User: Here are two sequences, beginning with the target, a bacterial periplasmic or secreted lipoprotein, or one domain of it: MGTIPVLKPSEVSAILERLGFAVTRQRGSHKQFRHPDGRGTTVPFHKGRDISPILLRQIAHDISMNIEDFLSHKK

The starting antibody Fv is: VH: QVQLQQPGAELVKPGTSMKLSCKASGYTFTSGAMHWVKQRPGQGLEWIGMIPADTGGAKYNENFKSKATLTVDKSSSTAYMQFSSLTSEDSAVYYCVRYYFDPYNPKIENSYWGQGTTLTVSS VL: DIVLTQSPASLAVSLGQRATISCRASESLDDDDFYELHWYQQKPGQPPKLLIFRISYLQSGIPVRFSGSGSRTDFTLTINPVEADDVATYYCHQESPHHSTFGSGTKLEIK

Predicted structure:
Amino acid sequence: MGTIPVLKPSEVSAILERLGFAVTRQRGSHKQFRHPDGRGTTVPFHKGRDISPILLRQIAHDISMNIEDFLSHKK
Amino acid sequence: QVQLQQPGAELVKPGTSMKLSCKASGYTFTSGAMHWVKQRPGQGLEWIGMIPADTGGAKYNENFKSKATLTVDKSSSTAYMQFSSLTSEDSAVYYCVRYYFDPYNPKIENSYWGQGTTLTVSS
Amino acid sequence: DIVLTQSPASLAVSLGQRATISCRASESLDDDDFYELHWYQQKPGQPPKLLIFRISYLQSGIPVRFSGSGSRTDFTLTINPVEADDVATYYCHQESPHHSTFGSGTKLEIK
Repeated sequence: MGTIPVLKPSEVSAILERLGFAVTRQRGSHKQFRHPDGRGTTVPFHKGRDISPILLRQIAHDISMNIEDFLSHKK
Repeated sequence: QVQLQQPGAELVKPGTSMKLSCKASGYTFTSGAMHWVKQRPGQGLEWIGMIPADTGGAKYNENFKSKATLTVDKSSSTAYMQFSSLTSEDSAVYYCVRYYFDPYNPKIENSYWGQGTTLTVSS
Repeated sequence: DIVLTQSPASLAVSLGQRATISCRASESLDDDDFYELHWYQQKPGQPPKLLIFRISYLQSGIPVRFSGSGSRTDFTLTINPVEADDVATYYCHQESPHHSTFGSGTKLEIK
């Protein structure tokens, strides 16, 4: 297993959008993403704060995807 | 015209394993997830779990983790639920369900149910 | 996990009268947890049919005599007026990305 990167919130958002998720709610600095099939996850969008490997794994888990496949959609 | 086709009935002996099928048509199978629901005779509905057809990463109700395994076959647009070891408590109707909502229009949501498979576990 | 408790378990109502079915959630559904509340109708030998989604939105093809309301932990399905075709069992349903829970069910009969 390779090293899991740190990504910007905008990069995580772009991956989720490529996977068919859309922002459906924003509460403060947190954006809630949902898929038409009912899957969902939350991404914190704090200025100057990147998304940790631990949170990336949780996001992938939330959407029923392994982290390697999730990261393969980064561009 | 979303359709979920399930066998009407299955009769099996206790202690065997069994794989129930749900063949989907009328939408892109890999665009969504399949859910499964149990209903015992004269009783309520229990959510078993769900499986996204593109990833195969199933999620389960805790009560069903040791009983059921969810899989998909993308080439035939078919979802499956396999039982580990059947008992009389598994006798029920089993539904597959496709949920859909539009994340950009909160007034658009649908659920599409198969007709259900009546599973009877009897010696 | 969220538990949905419906009351009453069964209900007999005269034609033309009002039926009220309650659903109580074990924790608030107004949180960040993506919880949505729906109502289903089920007749014997048929799969459940979606009546109301997201508390109060009426599904296409469902008569306006069905309505839903509520917030947080307390939700209500109202049928007014009750007609003979409404004999069925009614379920509330909580849906979220991680879990789905159905209420205990309420059987409606005509007296």

Where do they meet?

Advisor: Mainly at the target's R34 to G40, where two strands flank the P36–D37 loop, and at D62 to M65, where a helix ends. H: and L: mark heavy- and light-chain residues, numbered sequentially along each chain; target residues have no prefix. All structures and effects here come from computer prediction, not measurement.

User: What does a step with H:P52W and H:Y104V do?

Advisor: Predicted binding is much weaker, and no reliable complex emerges. In the parent sequence, the best design so far, H:P52 rests against R39 and S64, and H:Y104 against A22. Tryptophan may crowd the first site, or valine may underfill the second.

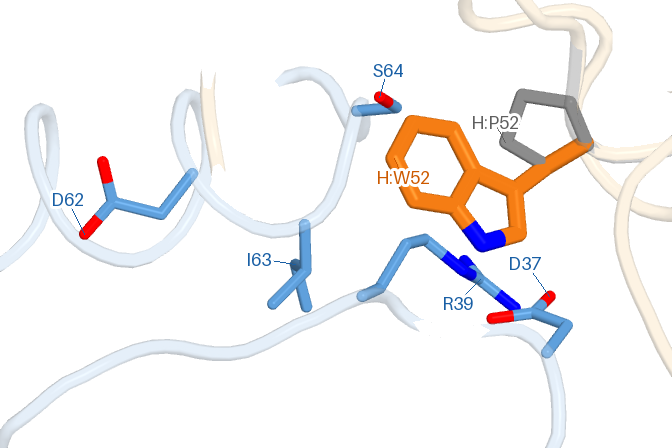
H:P52W overlaid on the parent's pose near R39 and S64, with the old side chain gray, the new one orange and target residues blue. The close-ups each come from a single predicted structure, whose polar contacts are dashed; the text counts only contacts that most of the models share.

User: And H:Y100F?

Advisor: Predicted binding is essentially unchanged, so the parent sequence stays. Either ring lies against P36, suggesting that the tyrosine hydroxyl adds little.

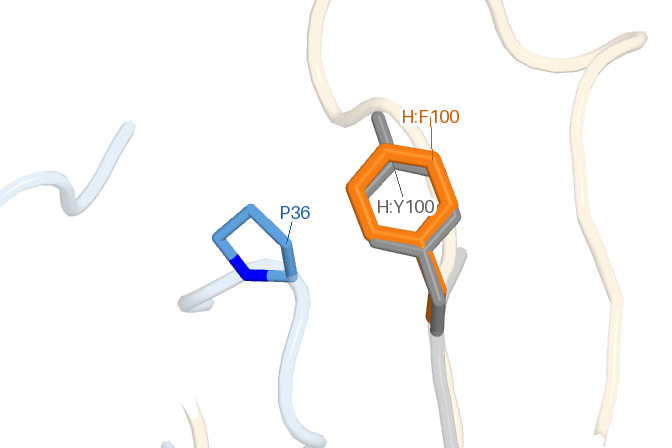
H:Y100F beside P36.

User: What about L:P97Q?

Advisor: It makes predicted binding much weaker. This CDR-L3 proline fits against R34, R39 and G40, whereas glutamine only grazes G40 and nearby residues. The L:E95 salt bridge to R34 also goes, and new ones from L:E36 to R34 and L:D31 to R27 do not make up the loss. A compact, rigid ring probably suits this strand surface better.

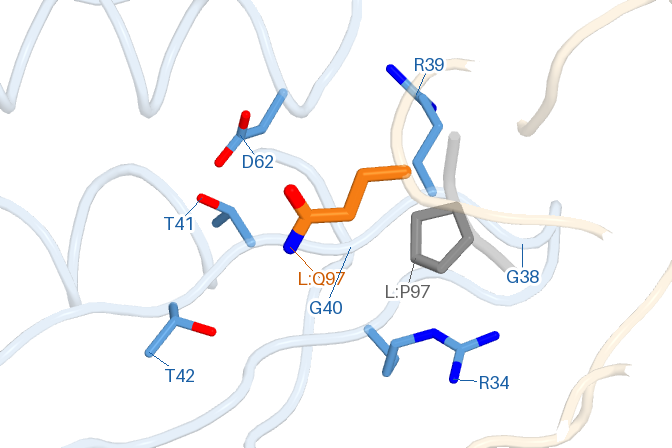
L:P97Q with R34, R39 and G40.

User: How do H:G57Y and H:P103I fare?

Advisor: Predicted binding is stronger, and both enter the parent sequence. H:G57 offers a backbone hydrogen bond to S64; tyrosine instead lies across S64, M65 and N66. In CDR-H3, isoleucine keeps proline's contacts with A22 and P36 and extends to T24, R34 and H35. L:E36 also gains a salt bridge to R34. Covering more surface plausibly helps, though neither substitution can be credited alone.

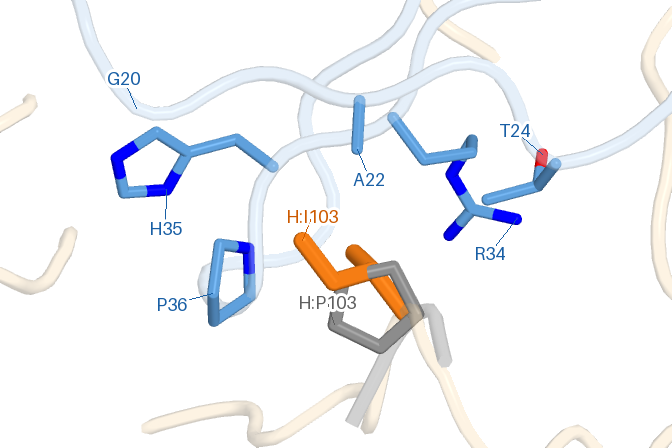
H:P103I with A22, T24, R34, H35 and P36.

User: What happens with H:T55L?

Advisor: Predicted binding holds about level, and threonine stays. Leucine gives up the hydrogen bond to the S64 backbone and the contact with M65. However, its own backbone bonds to R39, and H:Y57 forms a backbone bond with S64, which may compensate.

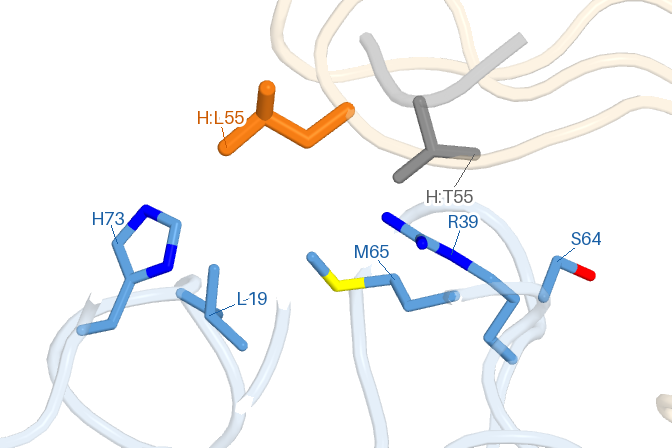
H:T55L near R39, S64 and M65.

User: And H:Y100D?

Advisor: Predicted binding weakens. Aspartate hardly reaches P36, and H:K59 loses a hydrogen bond to the H61 backbone. Since phenylalanine is tolerated, the likely need is a broad ring against the target's proline, which a short, charged side chain cannot supply.

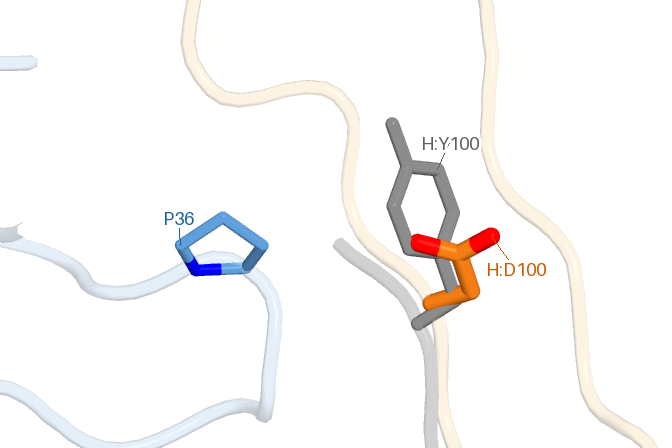
H:Y100D beside P36.

User: What do H:G32Y and H:F101L do?

Advisor: They leave predicted binding about the same and are not kept. H:G32 skims D37, and its replacement finds no lasting contact. Leucine retains the backbone hydrogen bond to P36 but loses phenylalanine's packing with R34, P36 and G38. New contacts from H:H35 and H:Y99 to D37 may offset this and the loss of the L:E36 salt bridge.

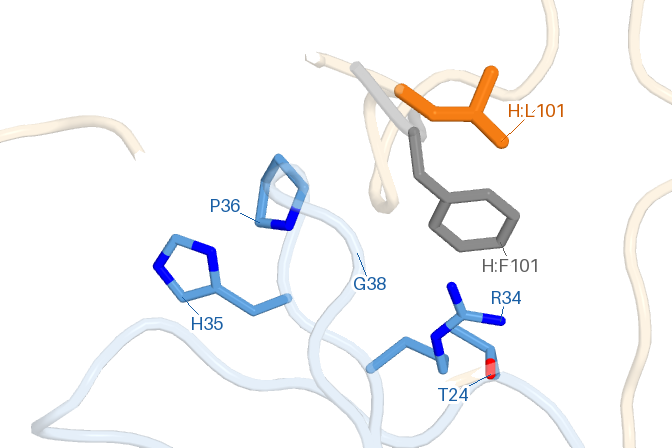
H:F101L with R34, P36 and G38.

User: How about H:P52N with L:F34E?

Advisor: Predicted binding is far weaker. Asparagine trades proline's packing against R39 and S64 for a hydrogen bond to the S64 backbone. L:F34 covers Q32, R34 and G40, but glutamate only brushes Q32 and forms no salt bridge with the nearby arginine. Lost packing at either position could be responsible.

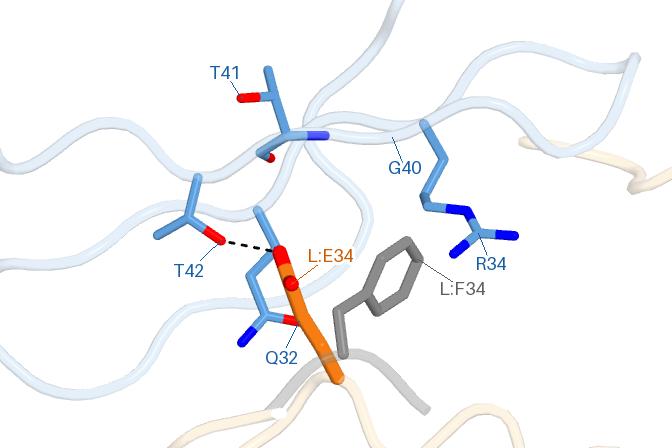
L:F34E near Q32, R34 and G40.

User: What does H:A33M do?

Advisor: Much weaker binding is predicted. Methionine keeps alanine's contact with D37 and reaches R39, but H:M50 loses R39 and H:Y100 loses P36. The longer side chain seems to displace its neighbours, suggesting little spare room in this part of CDR-H1.

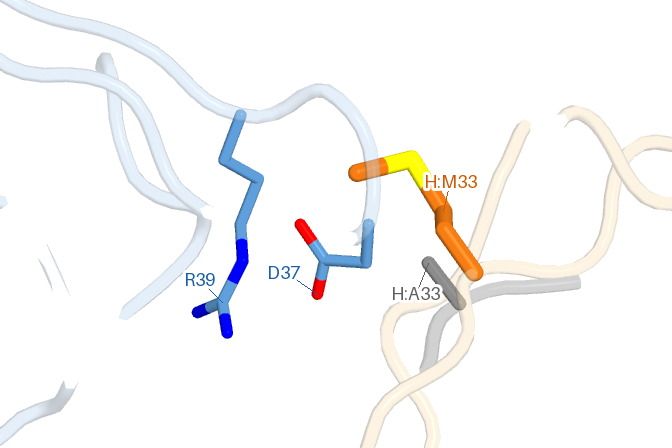
H:A33M with D37 and R39.

User: And H:F101I?

Advisor: Predicted binding is weaker. Isoleucine preserves the backbone bond and packing with P36 but lacks the ring's reach to R34 and G38, and H:I103 loses H35. Leucine also sheds packing without a net cost, though alongside another substitution, so isoleucine's branching close to the backbone may matter too.

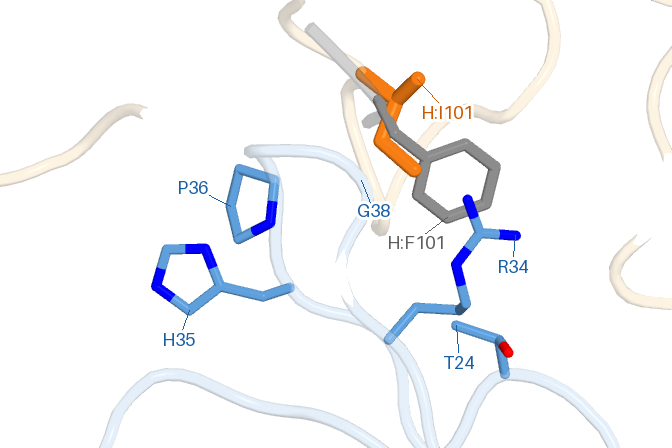
H:F101I near R34, P36 and G38.

User: What comes of H:P52R and L:E95G?

Advisor: Predicted binding becomes much weaker, with no dependable placement on the target. Arginine puts a long, positive side chain where proline meets R39, inviting crowding and repulsion. L:E95 only grazes G38 in the current parent sequence, but glycine could loosen CDR-L3. Either explanation is conjecture.

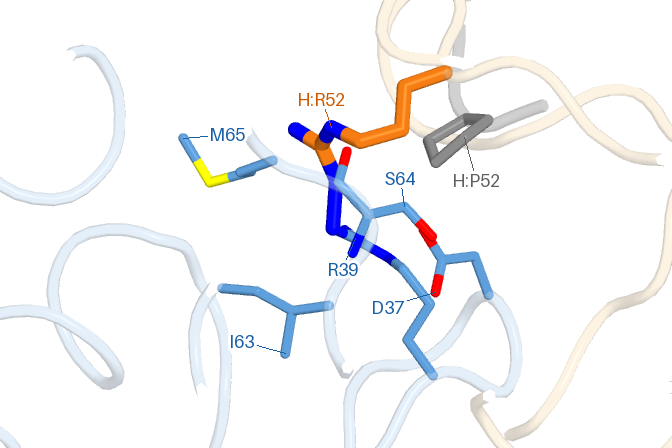
H:P52R near R39 and S64.

User: And H:P52M with L:F34Q?

Advisor: The pair gives far weaker predicted binding. Methionine still meets R39 and S64, but glutamine leaves Q32, R34 and G40 for R25. Contacts of H:A33 with D37, H:M50 with R39 and H:T55 with S64 disappear. The interface appears to shift, and either substitution could cause that.

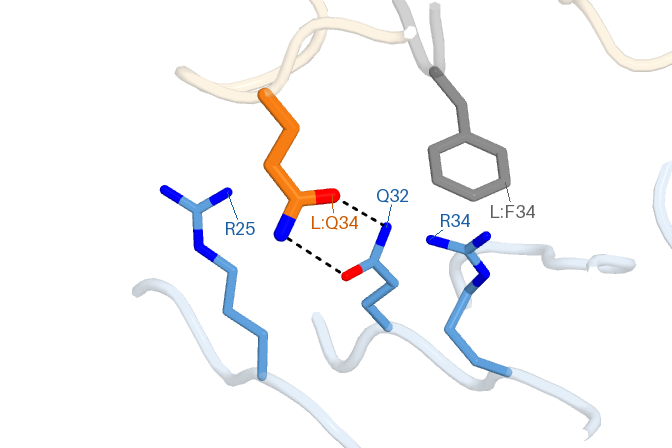
L:F34Q near R25, Q32 and R34, with the earlier binder overlaid on the new pose.

User: What about H:Y57R?

Advisor: Weaker binding is predicted. Arginine lies along S64, M65 and N66 just as tyrosine does, so the contacts do not explain the difference. Its positive charge may suit this spot poorly.

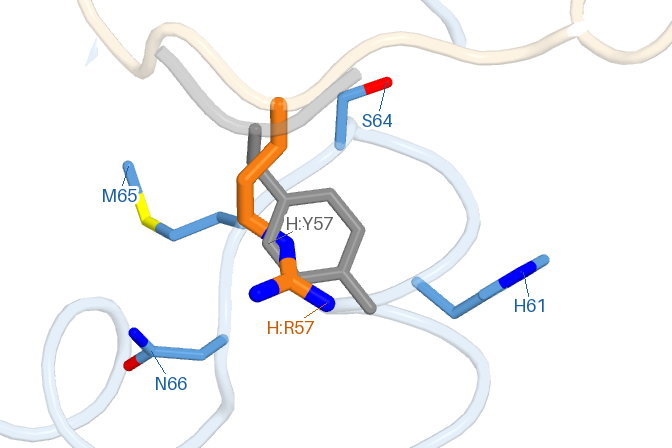
H:Y57R with S64, M65 and N66.

User: And H:Y57E?

Advisor: Predicted binding shows no real change, and tyrosine stays. Glutamate touches only S64, and L:P97 loses G40. An aromatic ring therefore seems optional here, and the contrast with arginine hints that charge matters more than coverage.

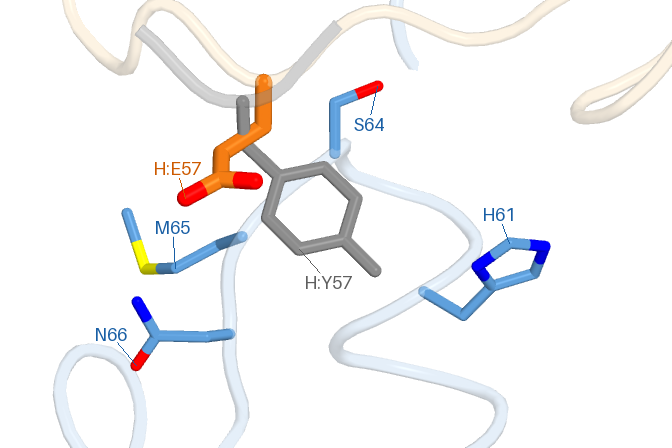
H:Y57E near S64, M65 and N66.

User: How do H:A33Y and L:F34Q fare?

Advisor: Predicted binding is much weaker, and the complex has no trustworthy arrangement. Tyrosine replaces the small alanine against D37, where methionine already seems too large, while glutamine removes the ring covering Q32, R34 and G40. Both could contribute.

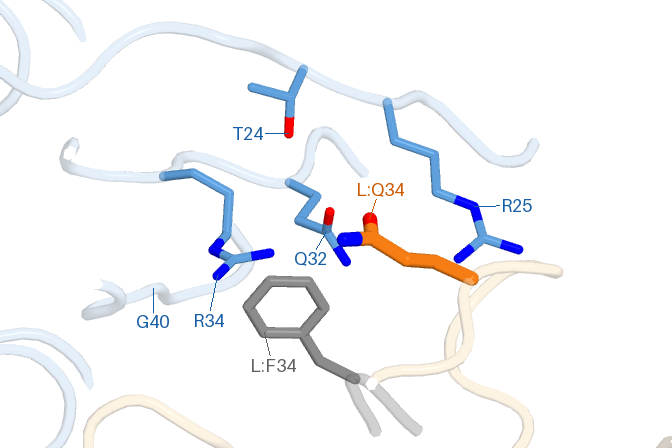
L:F34Q overlaid on the parent's pose near Q32, R34 and G40.

User: What does H:F101Y do?

Advisor: Predicted binding is comparable, so phenylalanine remains. Tyrosine keeps the backbone bond to P36 and the packing with R34 and P36, though not G38. The added hydroxyl appears tolerated without bringing a benefit.

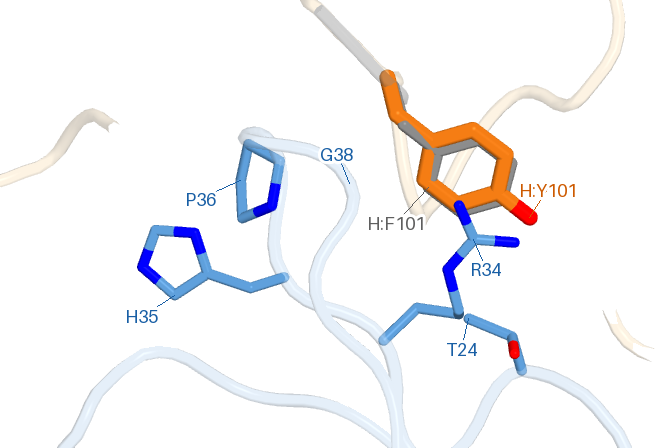
H:F101Y near R34, P36 and G38.

User: And H:G32Y with L:E95Q?

Advisor: Stronger binding is predicted, and both join the parent sequence. Unlike glycine, H:Y32 settles against H35 and D37, while glutamine firms up glutamate's faint contact with G38. Hydrogen bonds appear from H:H35 to the D37 backbone, H:Y57 to H61 and L:D30 to R25, although H:F101 loses packing with P36 and L:F34 with Q32 and R34. Removing a negative charge near D37 may help the loop seat, but H:G32Y is neutral alongside H:F101L, and neither substitution is tested alone.

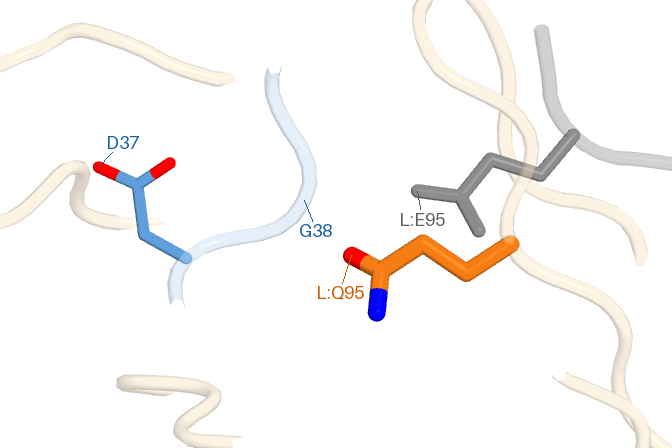
L:E95Q with D37 and G38.

User: What about H:T55S?

Advisor: Predicted binding is stronger, and serine is carried forward. It keeps threonine's hydrogen bond to the S64 backbone and its contact with M65. Elsewhere, H:M50 reaches S64, L:F34 regains R34 and the L:D31 backbone bonds to R27, while L:D32 loses a salt bridge to R34. The local contacts do not explain the gain; dropping a methyl group may let the interface settle.

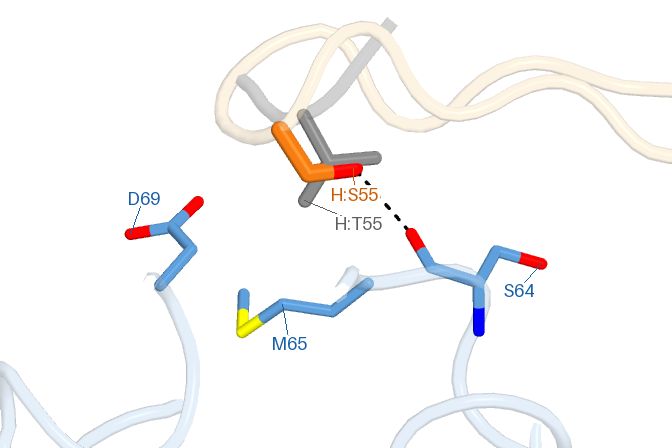
H:T55S near S64, M65 and D69.

User: Which design is best overall?

Advisor: The one carrying H:G32Y, H:T55S, H:G57Y, H:P103I and L:E95Q. Its predicted binding is much stronger than the starting design's, with a confidently modelled interface.

Its sequence is: VH: QVQLQQPGAELVKPGTSMKLSCKASGYTFTSYAMHWVKQRPGQGLEWIGMIPADSGYAKYNENFKSKATLTVDKSSSTAYMQFSSLTSEDSAVYYCVRYYFDIYNPKIENSYWGQGTTLTVSS VL: DIVLTQSPASLAVSLGQRATISCRASESLDDDDFYELHWYQQKPGQPPKLLIFRISYLQSGIPVRFSGSGSRTDFTLTINPVEADDVATYYCHQQSPHHSTFGSGTKLEIK

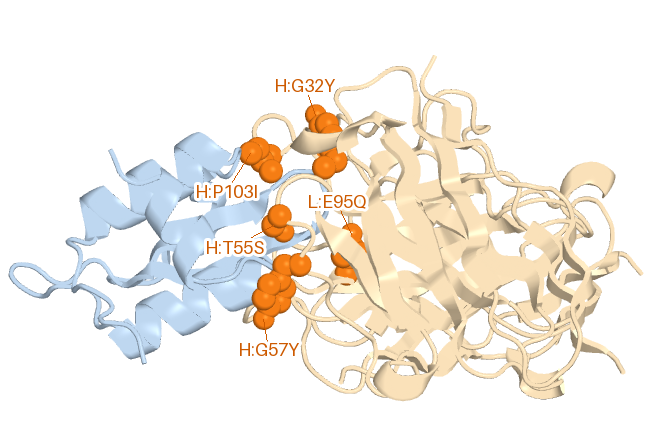
The final complex, with the target pale blue, the binder pale orange and side chains that differ from the start as orange spheres.

User: So what does this target want from a binder?

Advisor: The predictions favor a close fit around R34 to G40. That means small H:A33 against D37, an aromatic ring at H:100 against P36, and compact L:P97 against R34 and G40. H:101 bonds to P36 through its backbone and accepts phenylalanine or tyrosine. Hydrophobic H:I103 across A22, T24 and R34 to P36 is favored as part of a pair, as are H:Y32 at H35 and D37 with neutral L:Q95 at G38.

Around S64, they favor a small hydroxyl-bearing serine at H:55 and tyrosine at H:57, where glutamate does about as well. H:P52 and L:F34 look worth keeping: every step replacing either gives much weaker predicted binding, though always with a second substitution.

The predictions argue against bulk at H:33, arginine at H:57, aspartate at H:100, isoleucine at H:101 and glutamine at L:97. They also caution against trading snug packing for new polar contacts.